# Designing an antibody Fv against a LapB rubredoxin domain protein

The target is the LapB rubredoxin metal binding domain-containing protein from Candidatus Rokubacteria bacterium.

Target sequence: MPAGRSRTSRARRALAVALGRVFLELEMLDEAADQFEKVEVRAPGSAVVHALLGAVFERRGETREAFEEYRRALLLGHAFDWPFRCEACGAAAPMWQDRCAQCRRWNSLRAAGA

Starting Fv, numbered sequentially along each chain: VH: EVQLQQSGAELVKPGASVKLSCKASGYTFTSYLMHWVKQRPGRGLEWIGRIFPLFDIVKYNLKFKSKATLTVDKPSSTAYMQLSSLTSEDSAVYYCARQVPGKEPGLDYWGQGTTLTVSS VL: QAVVTQESALTTSPGETVTLTCRSSTGAVTTGHRVNWVQEKPRHLFTGLIGGTSNRFPGVPARFSGSLIGNKAALTITGAQTEDEAIYFCALWYNDRVVFGGGTKLTVL

Co-folded model of the target and the binder:
């Protein structure tokens, strides 16, 4: 990517997040959501933005919508990724095992980031 | 001490416009939202809208979107509401009120009100 | 459009506990409505009492408390005093828009 455009886009998104957080603190919930949605459109998959949208819905009393946004933030932040993955089939496991539960290959589980 | 000092009573003819003022003191004007509220005798209170003075960001009650215009003058810490195309339905007392920010928002300080009379 | 309904009038006596209620036409009142209670005394003297359902503003006497009871918001005055005779408005927030109740005239005799 061109460094100038990438830095300008990051700065614009950071400003939108900062403005949205100020609006959230002021209980300007529509304006906060508008800022966070602008970021989400330009950079889909930001866990932080979805967490902030969840906070907006929660303050509105929209519990179902807040739950869905918080859940999406957790998925995007890899909170549900288990610490081990089978190098043969990609199956996740919450702890080391001598045999993958899905493909049944021996000694194939590896720690995430190891 | 927080004070919201509103402009004096207005007597105007139908079809005219009027600009009401609300001068704030005792706090950082640009850090708090300012609301405008209408009160007619026996009709309770109607929310007109609010403005965030720092960035001039306004939210209106849809009923008043073509009637009221909210502005501020930051150097004088003064909020304004202009009412256009006045009719007898606009005769009321109008208040400005400050919003406390945060998780527990509310209108803590109110101006003394400005009486507007629209006479034929 | 949402309608917020309050008792039109209530009478109490000094020292008594009285509860004013505030109902939404859209359903149960929740913390998401961030209920505000405001007192109007003669000559258009408006003072905020409660914000965010239950938070007393600085300087408001402790006898005023806000809560949710069933599907309604409530303002309770524990040990009413003669100076509490006033009109009380609740305000409900629907997203970022505000709707006031019709007001309750409280008489203290």
């Amino acid at each position: 990517m061109p460094a100038g455009r990438s830095r300008t886009s990051r700065a614009r998104r950071a400003l939108a997040v900062a403005l949205g957080r100020v609006f959230l603190e002021l209980e300007m919930l529509d304006e906060a959501a508008d800022q966070f949605e602008k970021v989400e459109v330009r950079a889909p998959g930001s866990a932080v933005v979805h967490a902030l949208l969840g906070a907006v819905f929660e303050r509105r009393g929209e519990t179902r919508e807040a739950f869905e946004e918080y859940r999406r933030a957790l998925l995007l932040g890899h909170a549900f990724d288990w610490p081990f993955r089978c190098e043969a089939c990609g199956a996740a496991a919450p702890m080391w095992q001598d045999r993958c539960a899905q493909c049944r290959r021996w000694n194939s589980l590896r720690a995430a980031g190891a | 001490e927080v004070q919201l000092q509103q402009s004096g009573a207005e007597l105007v003819k139908p079809g005219a416009s009027v600009k009401l003022s609300c001068k704030a003191s005792g706090y950082t004007f640009t850090s708090y939202l300012m609301h405008w509220v209408k009160q007619r005798p026996g009709r309770g209170l109607e929310w007109i809208g609010r403005i965030f003075p720092l960035f001039d960001i306004v939210k209106y009650n849809l009923k008043f979107k073509s009637k009221a215009t909210l502005t501020v003058d930051k150097p004088s810490s003064t909020a304004y509401m202009q009412l256009s195309s006045l009719t007898s339905e606009d005769s009321a007392v109008y208040y400005c009120a400050r919003q406390v920010p945060g998780k527990e928002p509310g209108l803590d300080y109110w101006g003394q009100g400005t009486t507007l009379t629209v006479s034929s | 459009q949402a309608v917020v309904t309050q008792e039109s009038a209530l009478t109490t006596s000094p020292g008594e506990t009285v509860t004013l209620t505030c109902r939404s036409s859209t359903g149960a009142v929740t913390t998401g409505h961030r209920v505000n209670w405001v007192q109007e005394k003669p000559r258009h003297l408006f003072t905020g009492l409660i914000g965010g359902t239950s938070n007393r503003f600085p300087g408001v006497p402790a006898r005023f408390s806000g809560s949710l009871i069933g599907n309604k918001a409530a303002l309770t005055i524990t040990g009413a005093q003669t100076e509490d005779e006033a009109i009380y408005f609740c305000a409900l927030w629907y997203n970022d828009r505000v709707v006031f109740g019709g007001g309750t005239k409280l008489t203290v005799l």

Every structure and outcome here is computed rather than measured.

## 1. VH P101L and K103P

Problem: In CDR-H3, P101 rests against target L26 and K103 grazes target E27. What happens when they become leucine and proline?

Solution: The design is predicted to bind worse and is dropped. No reliable complex emerges. Relocating a proline may reshape the loop, but neither change is tested alone.

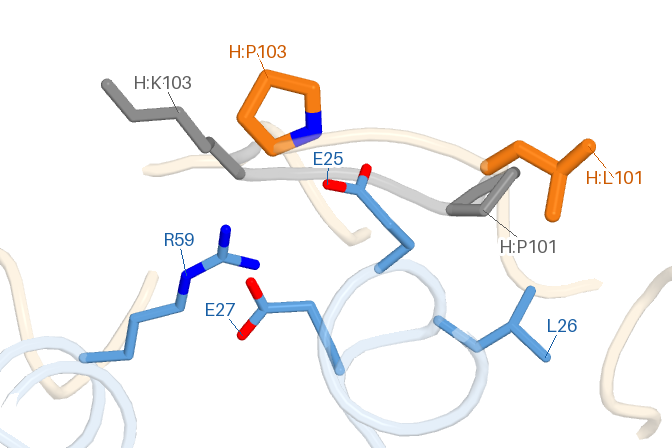
VH P101L and K103P are overlaid on the template's pose near target E25, L26, E27 and R59, with old side chains gray, new ones orange and target residues blue. The close-ups each come from a single predicted structure, whose polar contacts are dashed; the discussion ignores those that don't recur across predictions.

## 2. VH P101S and P105A

Problem: These CDR-H3 prolines lie against target L26 and E27, respectively. Can serine and alanine stand in for them?

Solution: The modelled interaction gets stronger, and this design becomes the template. Both contacts survive, and VL R34 gains a hydrogen bond to the target R59 backbone. Together, the changes may let the loop settle more comfortably.

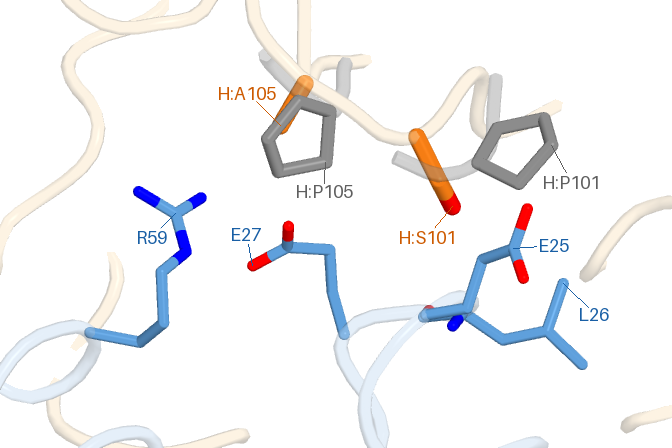
VH P101S and P105A are shown with target E25, L26, E27 and R59.

## 3. VL N95G

Problem: N95 in CDR-L3 leans on target R60. Does removing its side chain matter?

Solution: The change is predicted to be neutral, so the template stays. Glycine makes no lasting contact, suggesting that the contact with R60 contributes little.

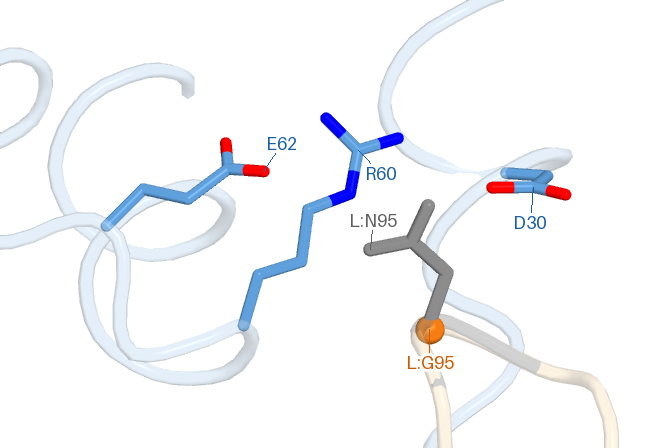
VL N95G is shown with target D30, R60 and E62.

## 4. VH Q99H

Problem: Q99 in CDR-H3 hydrogen-bonds to the target L26 backbone. How does histidine compare?

Solution: It comes out ahead in the prediction and joins the template. H99 lies against target E27 and hydrogen-bonds to it. The ring probably suits this spot by offering both a packing surface and a donor for the carboxylate.

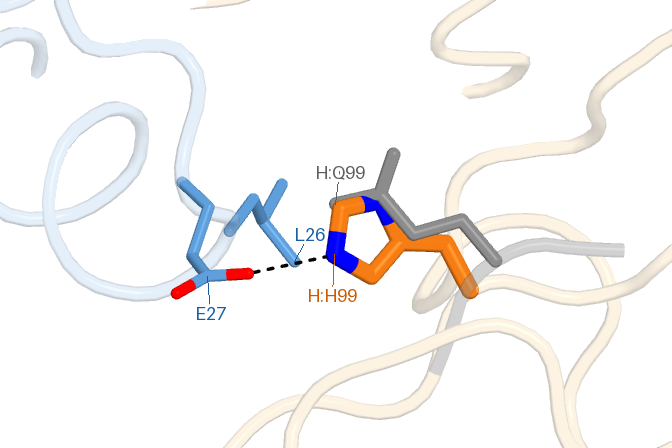
VH Q99H is shown with target L26 and E27.

## 5. VL G32S, R34Y and W93R

Problem: In CDR-L1, G32 brushes target R59, R60 and G61, while R34 forms a salt bridge with target E27 and bonds to the R59 backbone. W93 in CDR-L3 has no steady partner. What do the three changes do together?

Solution: The modelled interaction gets weaker, and none is kept. S32 bonds to the backbone of target E58 and G61, and R93 pairs with E27. However, Y34 only skims E27 and R59, and VH H99 and A105 stop packing against E27. The new bonds apparently cannot cover the losses.

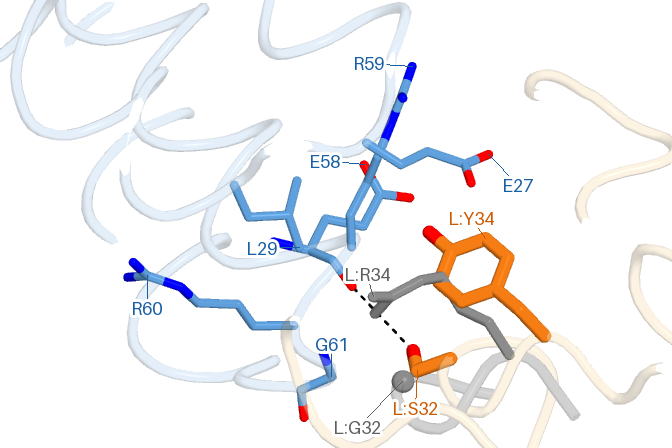
VL G32S and R34Y are shown with target E27, L29 and E58 through G61.

## 6. VL R34H

Problem: Can histidine take over R34's links to target E27 and the R59 backbone?

Solution: This design is predicted to bind far worse and is discarded. H34 scarcely reaches either residue. VH H99 also loses its packing on E27, and VL D96 lets go of target L29. Histidine is shorter and mostly uncharged, which probably explains the lost salt bridge.

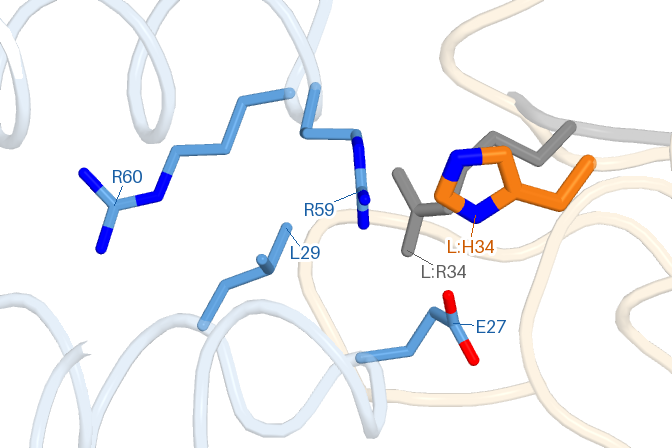
VL R34H is shown with target E27, L29, R59 and R60.

## 7. VH I57V with VL N95V and D96Q

Problem: VH I57 in CDR-H2 contacts target F23, M28 and E31, and VL N95 touches target R60. VL D96 in CDR-L3 lies along target M28 to D30, bonding to the L29 and D30 backbone despite the negative charges of nearby D30 and E31. How does replacing all three fare?

Solution: The design falls far behind in the prediction, leaving the template unchanged. With no dependable structure, the cause is unclear, though trimming I57 or disturbing D96's bonds could contribute.

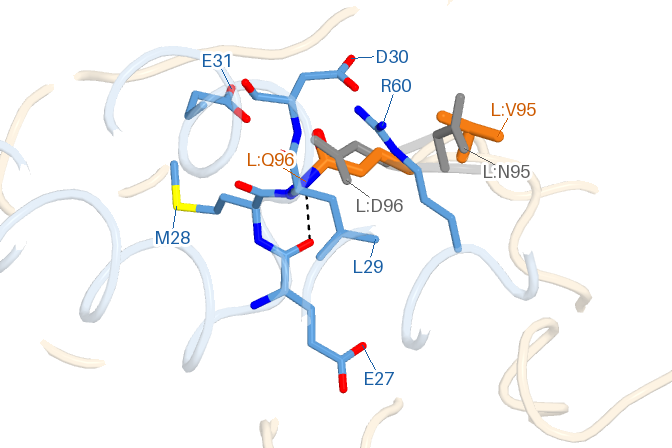
VL D96Q and N95V are shown with target E27 through E31 and R60.

## 8. VL R34Y

Problem: R34 holds target E27 and the R59 backbone. What does tyrosine do here on its own?

Solution: The change is predicted to be deleterious and is not kept. Y34 packs against both residues and retains the backbone bond, but the salt bridge disappears, as does VH H99's packing on E27. Together with R34H, this suggests that the position needs a positive charge.

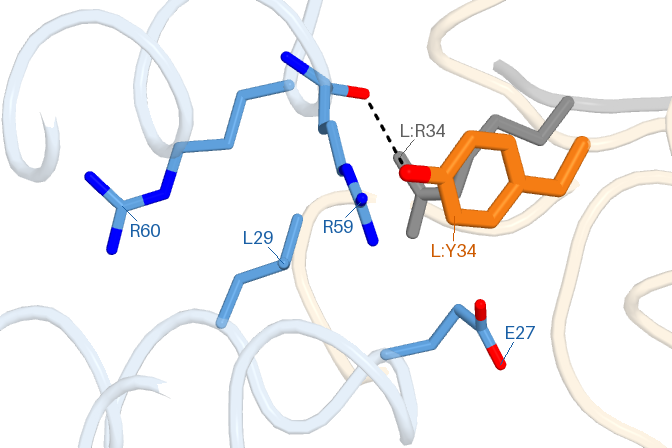
VL R34Y is shown with target E27, L29, R59 and R60.

## 9. VH Y32H and E104P with VL W93R

Problem: VH Y32 in CDR-H1, VH E104 in CDR-H3 and VL W93 all lack steady target contacts. Can changing them make a difference?

Solution: The combination is predicted to be beneficial and becomes the template. R93 forms a salt bridge with target E27, while H32 and P104 still have no steady partners. VH L33 loses contact with target L26, and VH A105 with E27. A more positive charge near this acidic loop may help, but no single change can claim the credit.

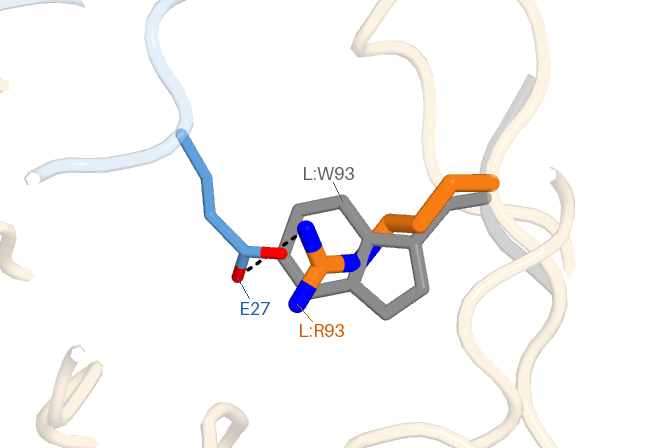
VL W93R is shown with target E27.

## 10. VH F55L with VL R93W

Problem: VH F55 in CDR-H2 touches target L19, and VL R93 pairs with target E27. What follows from a leucine at 55 and tryptophan's return at 93?

Solution: Predicted binding is about the same, and the template stands. L55 contacts target F23 instead, and the salt bridge from position 93 vanishes. That bridge may be dispensable, or the two changes may offset each other.

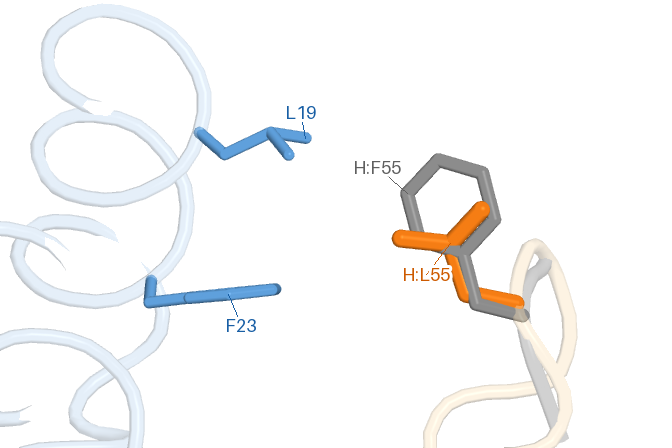
VH F55L is shown with target L19 and F23.

## 11. VL N95Q

Problem: N95 now only brushes target D30, R60 and E62. Does a longer amide alter anything?

Solution: The design comes out level in the prediction and is not adopted. Q95 settles against R60, but as the glycine design suggested, this contact seems to count for little.

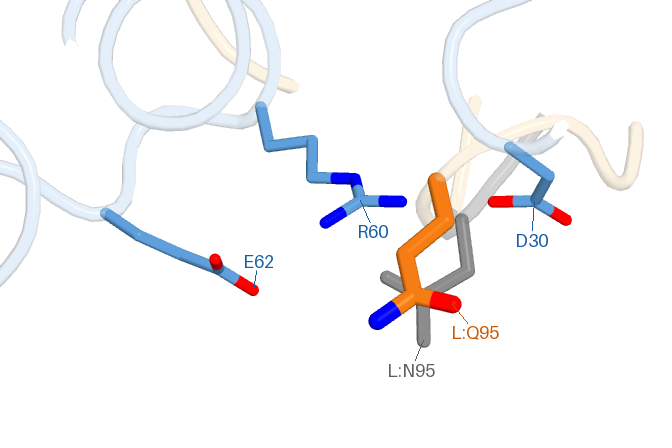
VL N95Q is shown with target D30, R60 and E62.

## 12. VL D96S

Problem: D96 bonds to the backbone of target L29 and D30, yet sits near the like charges of D30 and E31. How does neutral serine fare?

Solution: The modelled interaction gets weaker, so aspartate stays. S96 hydrogen-bonds to D30 and VL N95 to target R60, but the backbone bonds and the packing along M28 to D30 are gone. That grip apparently outweighs any repulsion.

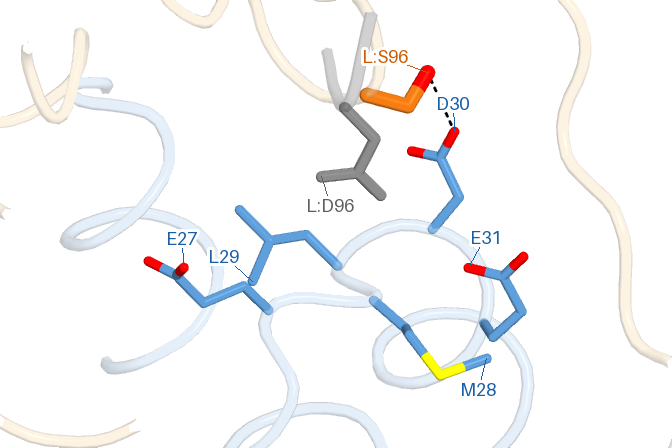
VL D96S is shown with target E27 through E31.

## 13. VH H99L

Problem: H99 packs against target E27 and hydrogen-bonds to it. What if it becomes leucine?

Solution: The design is predicted to bind worse, and histidine remains. L99 merely grazes target L26. Leucine cannot donate a side-chain hydrogen bond, which supports the idea that this position works best as a polar partner for E27.

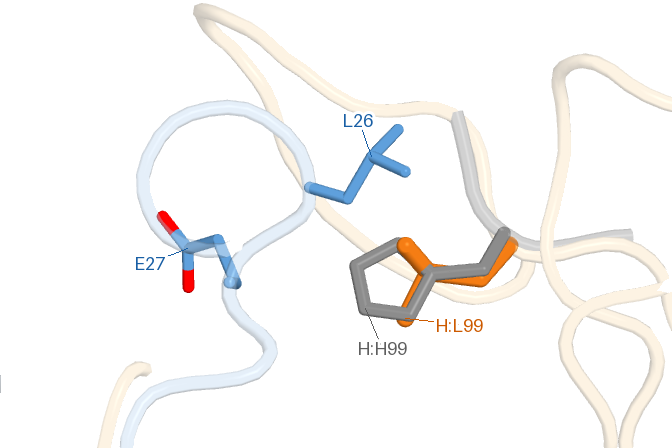
VH H99L is shown with target L26 and E27.

## 14. VH L33W, R50Y and I57H

Problem: L33 in CDR-H1 and R50 and I57 in CDR-H2 surround target M28. R50 also forms a salt bridge with target E31, and I57 touches F23 and E31. What do aromatic rings do here?

Solution: They are predicted to be strongly deleterious together and are dropped. No trustworthy complex forms in the model. Crowding around M28 and loss of the E31 bridge are plausible causes that cannot be separated.

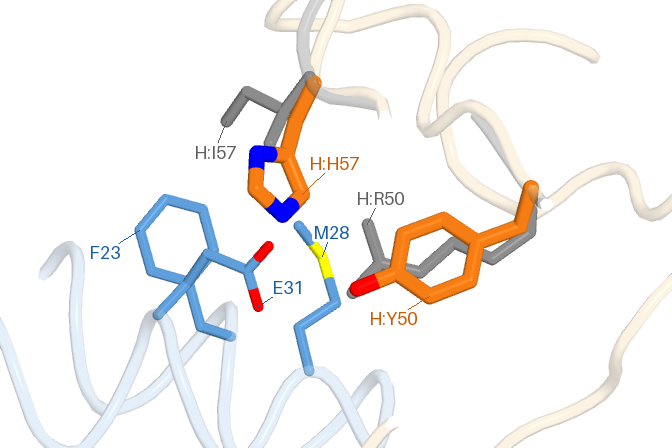
VH I57H and R50Y are overlaid on the template's pose near target F23, M28 and E31.

## 15. VH S101H

Problem: S101 sits against target L26. What does a larger side chain bring?

Solution: The change is predicted to be neutral, and serine stays. H101 touches target E25 as well as L26, so there appears to be room here, but little reward for filling it.

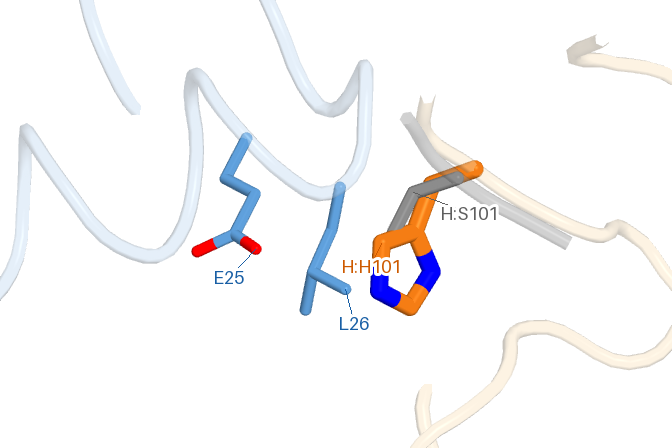
VH S101H is shown with target E25 and L26.

## 16. VH L33I and G106E with VL N95Y

Problem: VH L33 contacts target M28, VH G106 in CDR-H3 skims target E27, and VL N95 brushes target D30, R60 and E62. How does this trio of changes fare?

Solution: The design is predicted to bind far worse and is set aside. No credible structure shows why. E106 might repel E27, but the other changes could also be responsible.

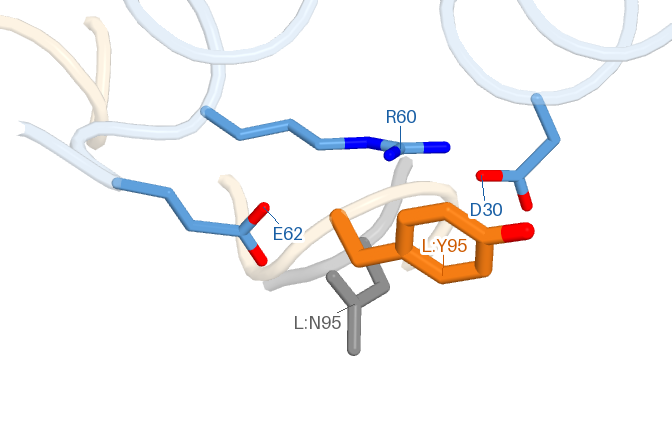
VL N95Y is overlaid on the template's pose near target D30, R60 and E62.

## What the target wants from a binder

Design 9 is the best overall, carrying VH Y32H, Q99H, P101S, E104P and P105A with VL W93R. It is predicted to bind far better than the start, with moderate confidence in its interface.

Its sequence: VH: EVQLQQSGAELVKPGASVKLSCKASGYTFTSHLMHWVKQRPGRGLEWIGRIFPLFDIVKYNLKFKSKATLTVDKPSSTAYMQLSSLTSEDSAVYYCARHVSGKPAGLDYWGQGTTLTVSS VL: QAVVTQESALTTSPGETVTLTCRSSTGAVTTGHRVNWVQEKPRHLFTGLIGGTSNRFPGVPARFSGSLIGNKAALTITGAQTEDEAIYFCALRYNDRVVFGGGTKLTVL

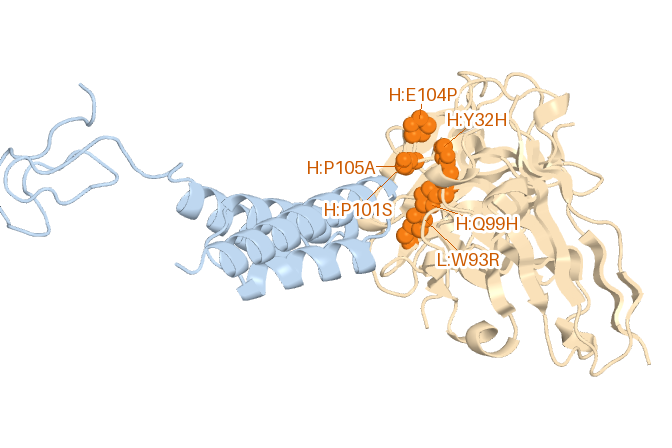
The final complex shows the target in pale blue, the Fv in pale orange and the side chains that differ from the start as orange spheres.

The predictions favor positive and hydrogen-bonding partners for target E27, chiefly arginine at VL 34 and histidine at VH 99. VL R93 also pairs with E27, though its own value is uncertain. They favor aspartate at VL 96, gripping the target L29 and D30 backbone.

In the model, hydrophobic VH L33, F52, F55 and I57 cover target L19, F23, L26 and M28, while VH R50 and K59 pair with target E31 and D30. None of these binder positions is tested alone. VL 95 tolerates glycine or glutamine, and VH 101 accepts serine or histidine.

The predictions argue against removing the charge at VL 34, putting leucine at VH 99, shrinking VL D96 to serine, or packing several aromatic rings around target M28.